# Designing a minibinder against a putative regulatory membrane protein

The target is a putative regulatory membrane protein from Enterobacterales, possibly a single domain of it.

Target sequence: MKNIFIGNSLFIPKTRVIKQEGREIKIRNKESELLFLLCKKYPNHISREEIEKQIWTQTYVTDNTLTQTISNLRNGLNDKKHEIIITIPKKGYCLNIEPKFIDDEKIKIENLNSDFKKNSTLKNIPFLKMDLLLHIY

Starting binder, 66 residues: PPDPNETLEERMMRLMRAPSRNKMQNAILDEAKAYAKEHGLSREQFERLALVLISIGDKMFRAMNQ

In silico complex, binder last:
């Protein structure tokens, strides 16, 4: 239900989407379940056996199933250097970046109006401050 | 708590001095949340703003670590 920032990525569990600036990828159900589990376990690792028990309830999990799911998640997060999802030898997997759960109640907007689709986020930011920041880049 | 009289440039420079990329990104998120609440941004507007700011912060952090 809550959206989750993970480094440069926004994970949307409800729709199984990972967003980055200029990039959006839909992931599979098991990939979404695994990523959510890793977020909930942060900063702790979780073993292969426990991951398989919680996510794959069947007795037949091939040697490659978890490894491929982790590989797919790394691709979705653009984690080529394995800096976001790390493998801890003999122990399992964990996140190396603190996931930030976004609570809708803490970001309540009193005046959400029907015209917001006409205004981009960048248009509504105080022009002087954001324009200065954007000029630096 | 951040200084309310701090300019945006001063604020971004302070955020870039965080001891790690993770702490920098968390601080940027906190600033984006405060901004979104103050200016009445929708959840989607906040998320888009946060992604842009984190991307900028990452580029600046890499430039400083040469």
């Amino acid at each position: 239900m809550k959206n989750i920032f993970i480094g440069n990525s926004l994970f949307i569990p409800k729709t199984r989407v990972i967003k980055q600036e200029g990039r959006e990828i839909k992931i599979r159900n098991k990939e979404s379940e695994l990523l959510f589990l890793l977020c909930k376990k942060y900063p702790n690792h979780i073993s292969r056996e426990e991951i398989e028990k919680q996510i794959w309830t069947q007795t037949y999990v091939t040697d490659n199933t978890l490894t491929q799911t982790i590989s797919n998640l790394r691709n979705g997060l653009n984690d080529k250097k394995h800096e976001i999802i790390i493998t801890i030898p003999k122990k399992g997997y964990c996140l190396n970046i603190e996931p930030k759960f976004i609570d809708d109640e803490k970001i309540k907007i009193e005046n959400l109006n029907s015209d917001f689709k006409k205004n981009s986020t960048l248009k509504n930011i105080p022009f002087l401050k954001m324009d200065l920041l954007l000029h630096i880049y | 708590p951040p200084d309310p009289n701090e300019t945006l440039e001063e604020r971004m420079m302070r955020l870039m001095r965080a001891p790690s990329r993770n702490k920098m990104q968390n601080a940027i998120l906190d600033e984006a949340k405060a901004y979104a609440k103050e200016h009445g941004l929708s959840r989607e507007q906040f998320e888009r703003l946060a992604l842009v700011l984190i991307s900028i912060g990452d580029k600046m952090f890499r430039a400083m670590n040469q």

The binder lays two helices across a site around the target's strand residues Phe5 and Leu10. Binder residues Leu29, Phe46, Ala50, Leu51 and Ile54 gather around the Phe5 ring, while polar side chains reach the target's Asn3, Asn8, Glu21 and Asp104. Every structure and binding outcome here is computed rather than measured.

Each candidate makes substitutions in the best binder so far, the incumbent, and is compared with it.

## 1. N26L and E47D

In helix 1, the binder's Asn26 rests against target Lys100. In helix 2, its Glu47 hydrogen-bonds to target Asn3 and touches Phe5 and Leu10. The pair of substitutions is predicted to diminish binding, so the starting design stays. No reliable bound arrangement emerges. The shorter aspartate may fail to reach Asn3, or leucine may suit position 26 poorly.

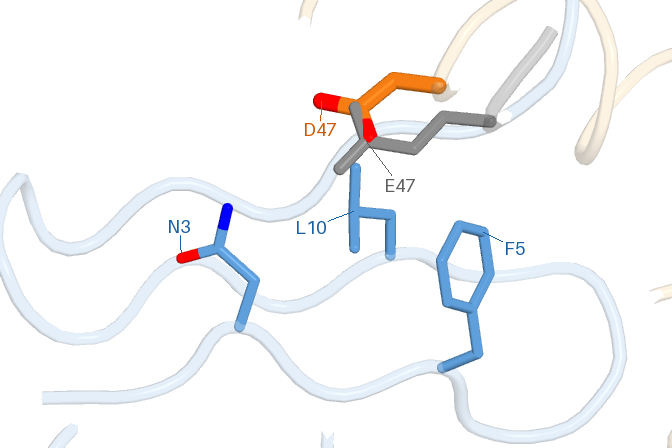
E47D near target Asn3, Phe5 and Leu10, with the old side chain gray, the new one orange and target residues blue. Each close-up shows one of several predicted models, with close polar atoms joined by dashes; some don't hold up in repeat predictions, and the text doesn't count them.

## 2. I54L

The binder's Ile54, in helix 2, lies against target Phe5 and Asn8. Leucine is predicted to boost binding, and this candidate becomes the incumbent. The new side chain meets the same partners while the binder shifts position. Moving the branch point may allow a better fit, though the contacts do not explain the gain.

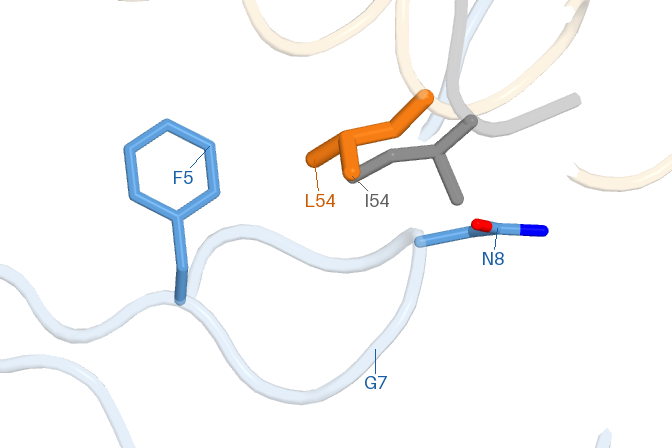
I54L beside target Phe5, Gly7 and Asn8.

## 3. E9I and K33E

Both positions lie in helix 1, where Glu9 touches target Phe127 and Lys33 touches target Ile107. The prediction is a boost to binding, and both substitutions carry forward.

Ile9 has no lasting partner, and Glu33 only grazes target Lys106 and Ile107. The binder resettles, bringing its Leu8 onto target Leu132 and its Arg43 onto target Ile102, while its Leu51 leaves target Ser9. The gain may reflect this repositioning or a more suitable charge near Lys106.

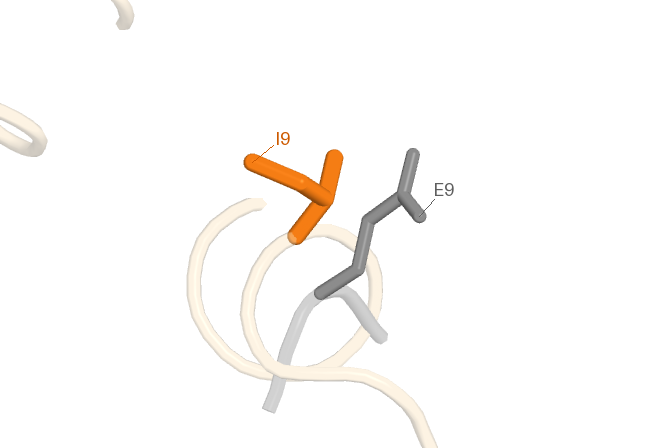
E9I, with the old binder laid onto the new pose and no target residue close enough to draw.

## 4. L29I and L54I

The binder's Leu29 contacts target Phe5 and Lys100, and its Leu54, which here reverts to isoleucine, contacts target Phe5 and Asn8. Together the substitutions are predicted to boost binding, giving a new incumbent.

Both isoleucines keep those partners as the pose adjusts. Binder Asn26 gains a hydrogen bond to the backbone of target Glu98, Asp30 a salt bridge to target Lys100, and Arg48 a contact with target Leu122. Binder Gln25 loses a hydrogen bond to target Asn8, and Arg43 leaves target Ile102. The new polar links plausibly outweigh the losses, but neither substitution can be credited alone.

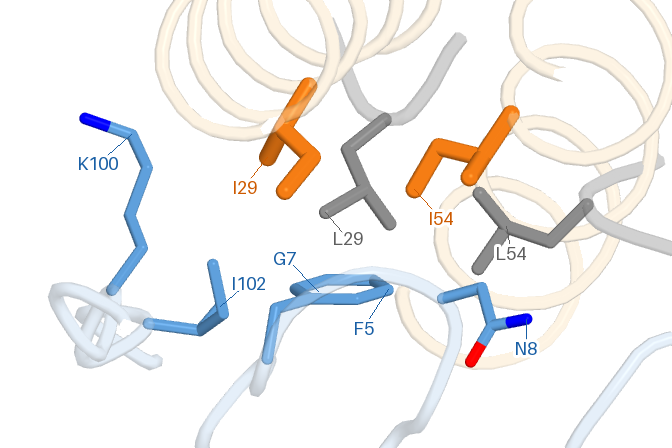
L54I and L29I among target Phe5, Gly7, Asn8, Lys100 and Ile102.

## 5. P1N and R43Q

Pro1, at the binder's tip, has no regular target contact, whereas Arg43 in helix 2 forms a salt bridge with target Asp104. Predicted binding is essentially unchanged, and the incumbent stands. Asn1 remains free, Gln43 lies against Asp104, and binder Arg48 leaves target Leu122. A neutral polar contact may partly replace the charge pair.

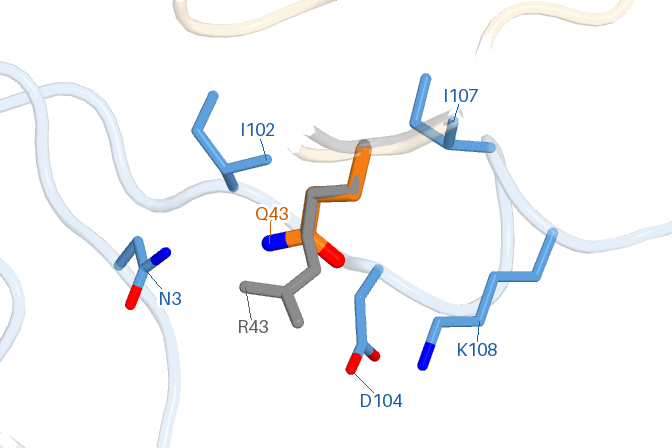
R43Q near target Asn3, Ile102 and Asp104, with the old binder laid onto the new pose.

## 6. Q45E

Gln45 in helix 2 just brushes target Ser120. Glutamate leaves predicted binding about level and is not kept. It sits closer to Ser120, and binder Leu49 gains contact with target Leu128, but these additions apparently contribute little.

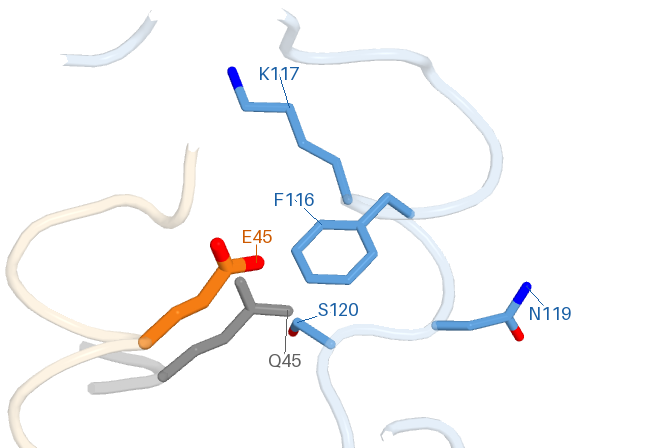
Q45E near target Phe116, Lys117, Asn119 and Ser120.

## 7. P1N and P19R

Neither the binder's terminal Pro1 nor Pro19 in helix 1 touches the target consistently. Replacing both is predicted to boost binding, and the candidate takes over as incumbent.

Arg19 lies against target Asn96 and hydrogen-bonds to it, while Asn1 skims target His82. In the shifted pose, binder Pro2 meets His82, and binder Arg14 reaches target Glu83 and hydrogen-bonds to the backbone of Lys81. Binder Arg48 leaves target Leu122. Since P1N brings no evident gain in candidate 5, the long, hydrogen-bonding arginine is the likelier contributor, although it is not tested alone.

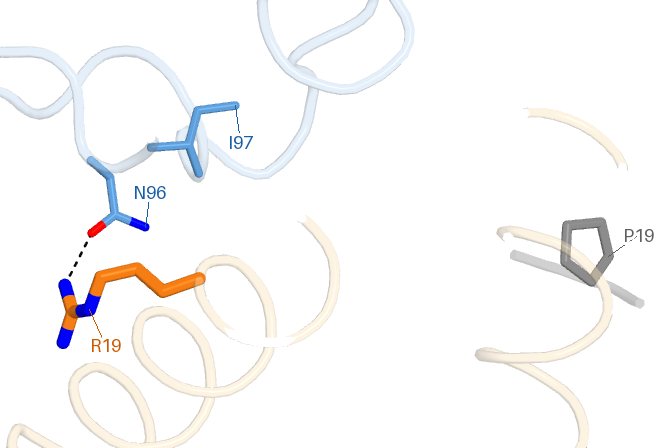
P19R beside target Asn96 and Ile97, with the old binder laid onto the new pose.

## 8. R14D and I29V

In helix 1, Arg14 bonds to the backbone of target Lys81 and forms a salt bridge with Glu83, while Ile29 touches target Phe5 and Lys100. Computed binding hardly moves, so neither substitution is adopted.

Val29 keeps its partners, but Asp14 puts negative charge near Glu83. Contacts from binder Pro2 to target His82 and binder Lys37 to target Lys106 lapse. Binder Arg11 may compensate, since it now hydrogen-bonds to the target backbone at Lys81 and His82.

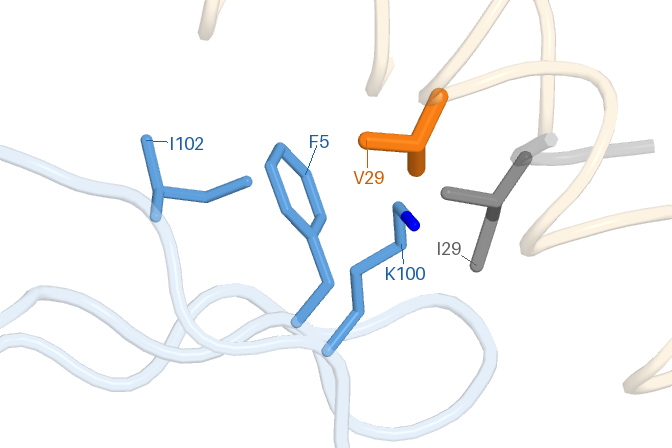
I29V beside target Phe5, Lys100 and Ile102.

## 9. K37A and I54L

Lys37 in helix 1 lies against target Lys106 and Glu110, and binder Ile54 against target Phe5 and Asn8. This candidate is predicted to diminish binding sharply and is dropped.

Ala37 loses touch with the target, and Leu54 retains only Phe5. The binder moves, gaining hydrogen bonds to target Tyr42 and Glu98 but losing the hold of its Pro2 and Arg14 on the target's Lys81 to Glu83 loop. Because I54L helps in candidate 2, the cause may be the shortened side chain at 37, or a leucine whose effect depends on its surroundings.

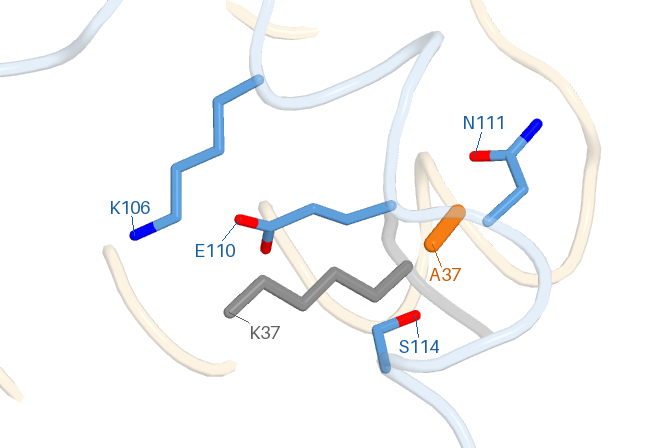
K37A near target Lys106, Glu110, Asn111 and Ser114.

## 10. N22H and L41Y

Asn22 in helix 1 touches target Ile97 and hydrogen-bonds to the Glu98 backbone. Leu41, in the binder's connecting loop, grazes target Ile107. Binding is predicted to diminish, and the incumbent remains.

His22 touches target Gly7 and Ile97 but lacks the backbone bond, while Tyr41 stays marginal. Despite some new contacts in the altered pose, binder Leu15 leaves target Asn96, and Leu51 leaves target Lys19 and Gln20. The histidine ring probably cannot reproduce the small amide's geometry, though tyrosine may share responsibility.

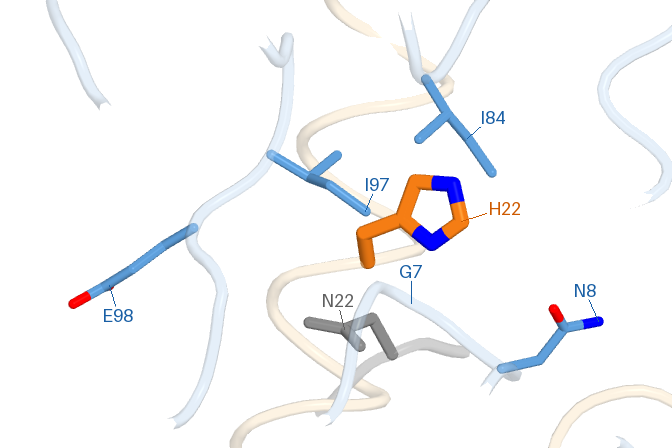
N22H near target Gly7, Ile97 and Glu98.

## 11. A18V and L41I

Ala18 in helix 1 contacts target Glu83, and the binder's Leu41 is only just within reach of target Ile107. The modelled effect on binding is negligible, and both substitutions are set aside. Val18 and Ile41 repeat the old contacts, suggesting that these positions tolerate modest changes in nonpolar shape.

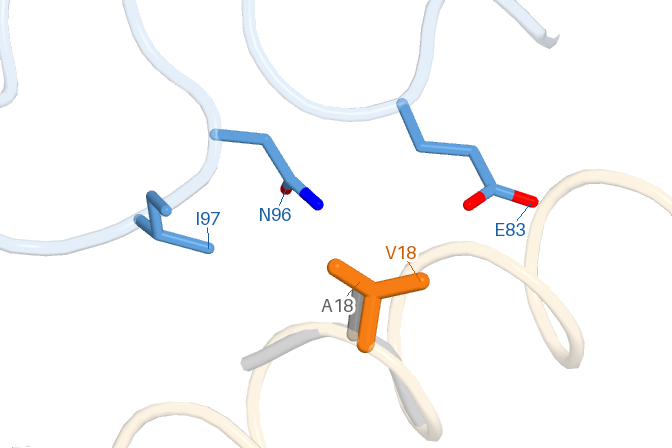
A18V near target Glu83, Asn96 and Ile97.

## 12. N26I

The binder's Asn26 hydrogen-bonds to the backbone of target Glu98 and rests against Lys100. Isoleucine is predicted to diminish binding greatly and is rejected.

Ile26 still touches Lys100, but its hydrocarbon side chain cannot make the hydrogen bond. The pose changes, and binder Pro2 and Arg14 lose contacts with the target's Lys81 to Glu83 loop. This isolated substitution suggests that the amide helps align the whole of helix 1.

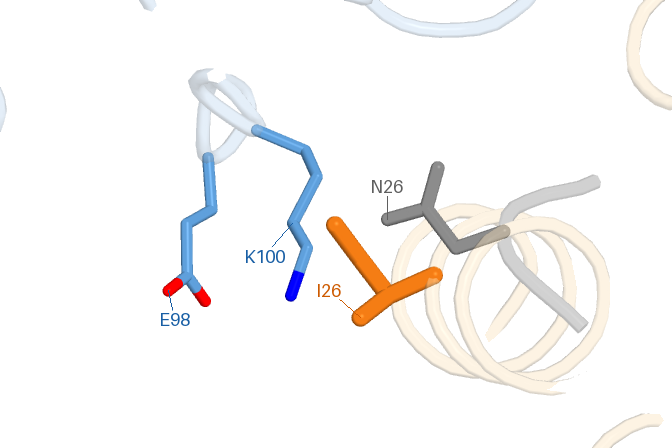
N26I beside target Glu98 and Lys100.

## 13. R11V and I56V

Arg11 in helix 1 brushes target Ile86 and Thr87, while Ile56 in helix 2 has no persistent partner. With predicted binding about the same, the incumbent holds. Neither valine engages the target, and binder Lys37 slips off target Lys106. Both substituted positions appear peripheral.

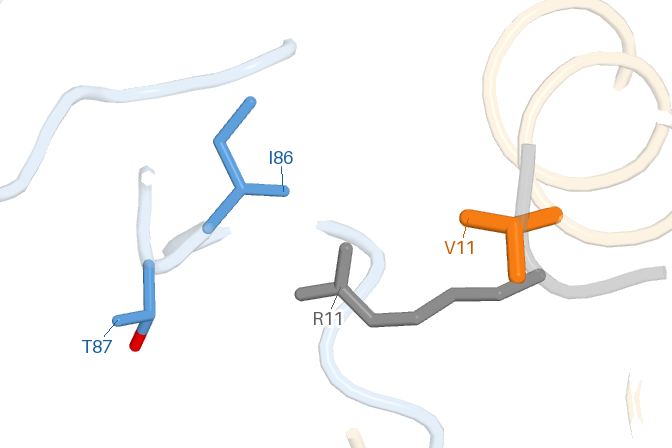
R11V near target Ile86 and Thr87.

## 14. M60L

Met60 in helix 2 touches target Tyr137 in the starting design but has no stable contact in the incumbent. Leucine makes no appreciable difference to predicted binding and is not retained. It too stays unengaged, and a new hydrogen bond from binder Asp58 to target Asn8 seems to add little.

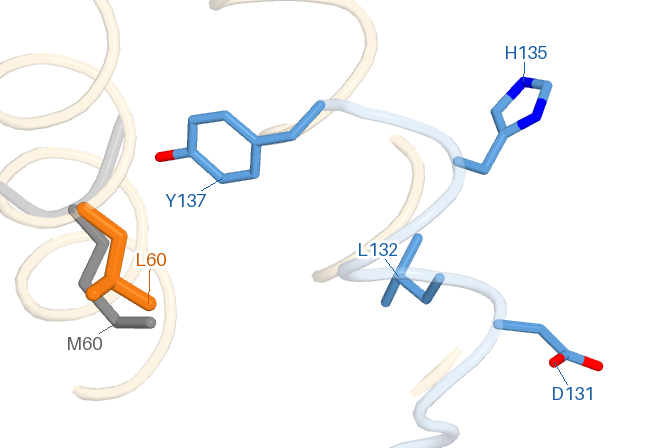
M60L near target Asp131, Leu132, His135 and Tyr137.

## 15. R14K and M64Y

The binder's Arg14 engages target Glu83 and the Lys81 backbone, whereas Met64, late in helix 2, has no consistent partner. Binding is expected to stay much as it is, so the incumbent continues.

Lys14 only grazes Glu83, Tyr64 stays free, and binder Leu51 leaves target Gln20. As in candidate 8, binder Arg11 picks up backbone hydrogen bonds to target Lys81 and His82, which may explain why Arg14 is replaceable.

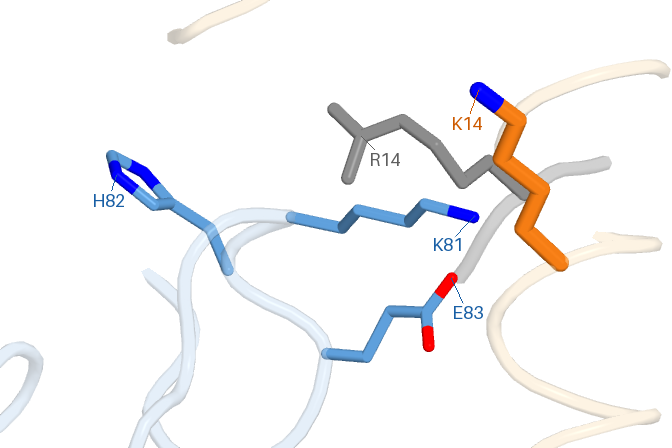
R14K beside target Lys81, His82 and Glu83.

## 16. D30V and R43Y

Binder Asp30 forms a salt bridge with target Lys100, as binder Arg43 does with target Asp104. These substitutions are predicted to diminish binding severely and are discarded. The binder cannot be placed with confidence. Removing both charge pairs is a plausible cause. Candidate 5 tolerates glutamine at 43, so losing that bridge alone seems insufficient, and valine at 30 or tyrosine's bulk may matter more.

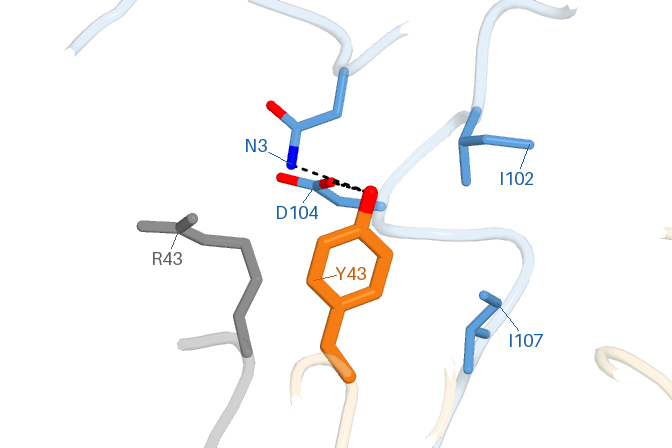
R43Y near target Asn3, Ile102, Asp104 and Ile107.

## 17. A18R and R43L

The binder's small Ala18 sits against target Glu83, and its Arg43 pairs with target Asp104. Predicted binding diminishes steeply, leaving the incumbent in place. There is no dependable pose to inspect. Arginine may crowd a position that accepts alanine and valine, or leucine may deprive Asp104 of the polar partner that arginine and glutamine offer.

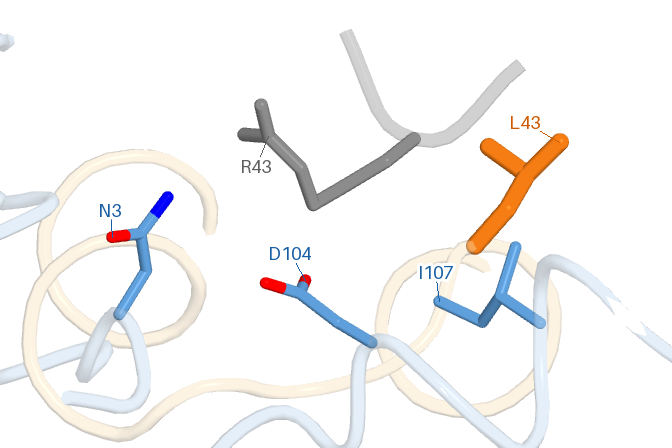
R43L near target Asn3, Asp104 and Ile107, with the variant laid onto the earlier design's pose.

## 18. P2S and L53E

Pro2, in the binder's opening loop, touches target His82, and Leu53 in helix 2 lightly meets target Phe127 and Leu128. The pair is predicted to diminish binding by a wide margin and is not carried forward. The bound arrangement becomes uncertain. Candidate 8 loses the Pro2 contact without evident cost, so suspicion falls on Glu53, whose charge may disturb a hydrophobic patch or the binder's own fold.

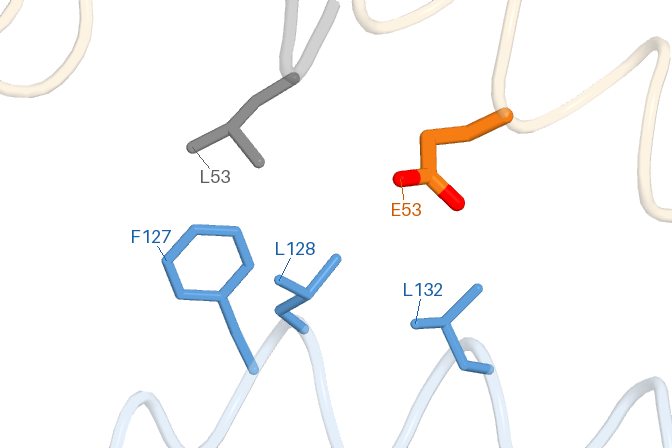
L53E near target Phe127, Leu128 and Leu132, with the variant laid onto the earlier design's pose.

## 19. K37R and E38D

Late in helix 1, Lys37 contacts target Lys106 and Glu110, while Glu38 skims target Lys117 and Lys118. The prediction shows no real change in binding, and the incumbent is retained. Arg37 grazes target Lys106, Ile107 and Asn111, and Asp38 grazes target Asn111 and Lys118. Both keep their charge, which may be enough at this edge.

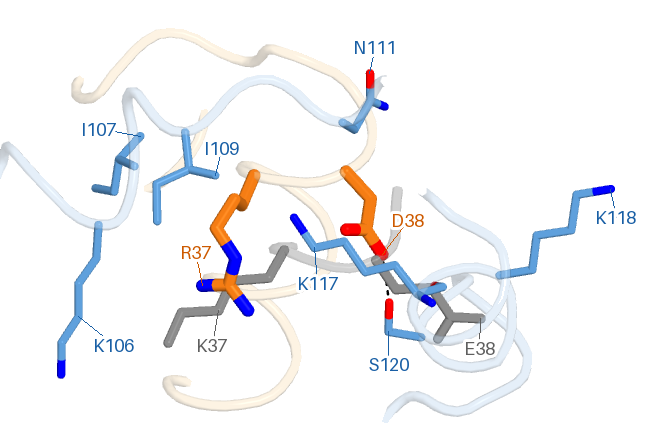
K37R and E38D near target Lys106, Ile107, Asn111, Lys117 and Lys118.

## The final design and what the target wants

Candidate 7 is the overall best. It carries P1N, E9I, P19R, L29I and K33E, which together are predicted to boost binding greatly over the start, with a confidently modelled interface.

Final sequence: NPDPNETLIERMMRLMRARSRNKMQNAIIDEAEAYAKEHGLSREQFERLALVLISIGDKMFRAMNQ

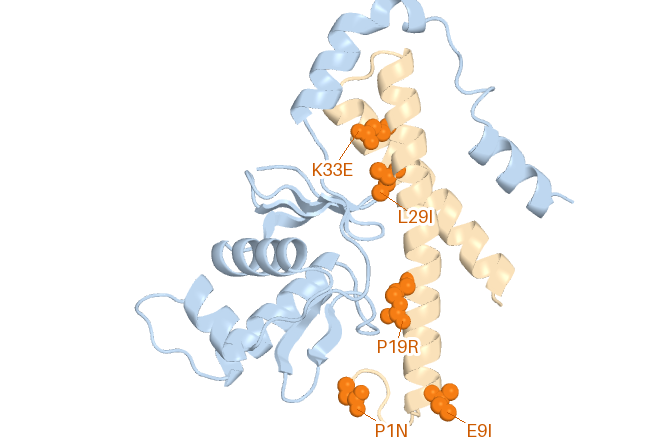
The final complex, with the target pale blue, the binder pale orange and side chains that differ from the start as orange spheres.

The predictions favor a hydrophobic cluster around target Phe5, supplied by binder Ile29, Phe46, Ala50, Leu51 and Ile54. Isoleucine or valine suits position 29, while the preference between isoleucine and leucine at 54 appears to depend on context.

Around that cluster they favor polar side chains. The clearest case is binder Asn26, which joins Asn22 in bonding to the backbone of target Glu98. The favored binder also offers Arg19 to target Asn96, Asp30 to target Lys100, Glu47 to target Asn3, and arginine or glutamine at 43 to target Asp104, although the evidence for these comes from paired substitutions.

Binder positions 11, 14, 45, 56, 60 and 64 tolerate the changes tried. The predictions argue most directly against a hydrophobic residue at 26. Less certainly, they disfavor histidine at 22, a large side chain at 18, alanine at 37, a shorter acid at 47, a charge at 53, and hydrophobic replacements at 30 or 43.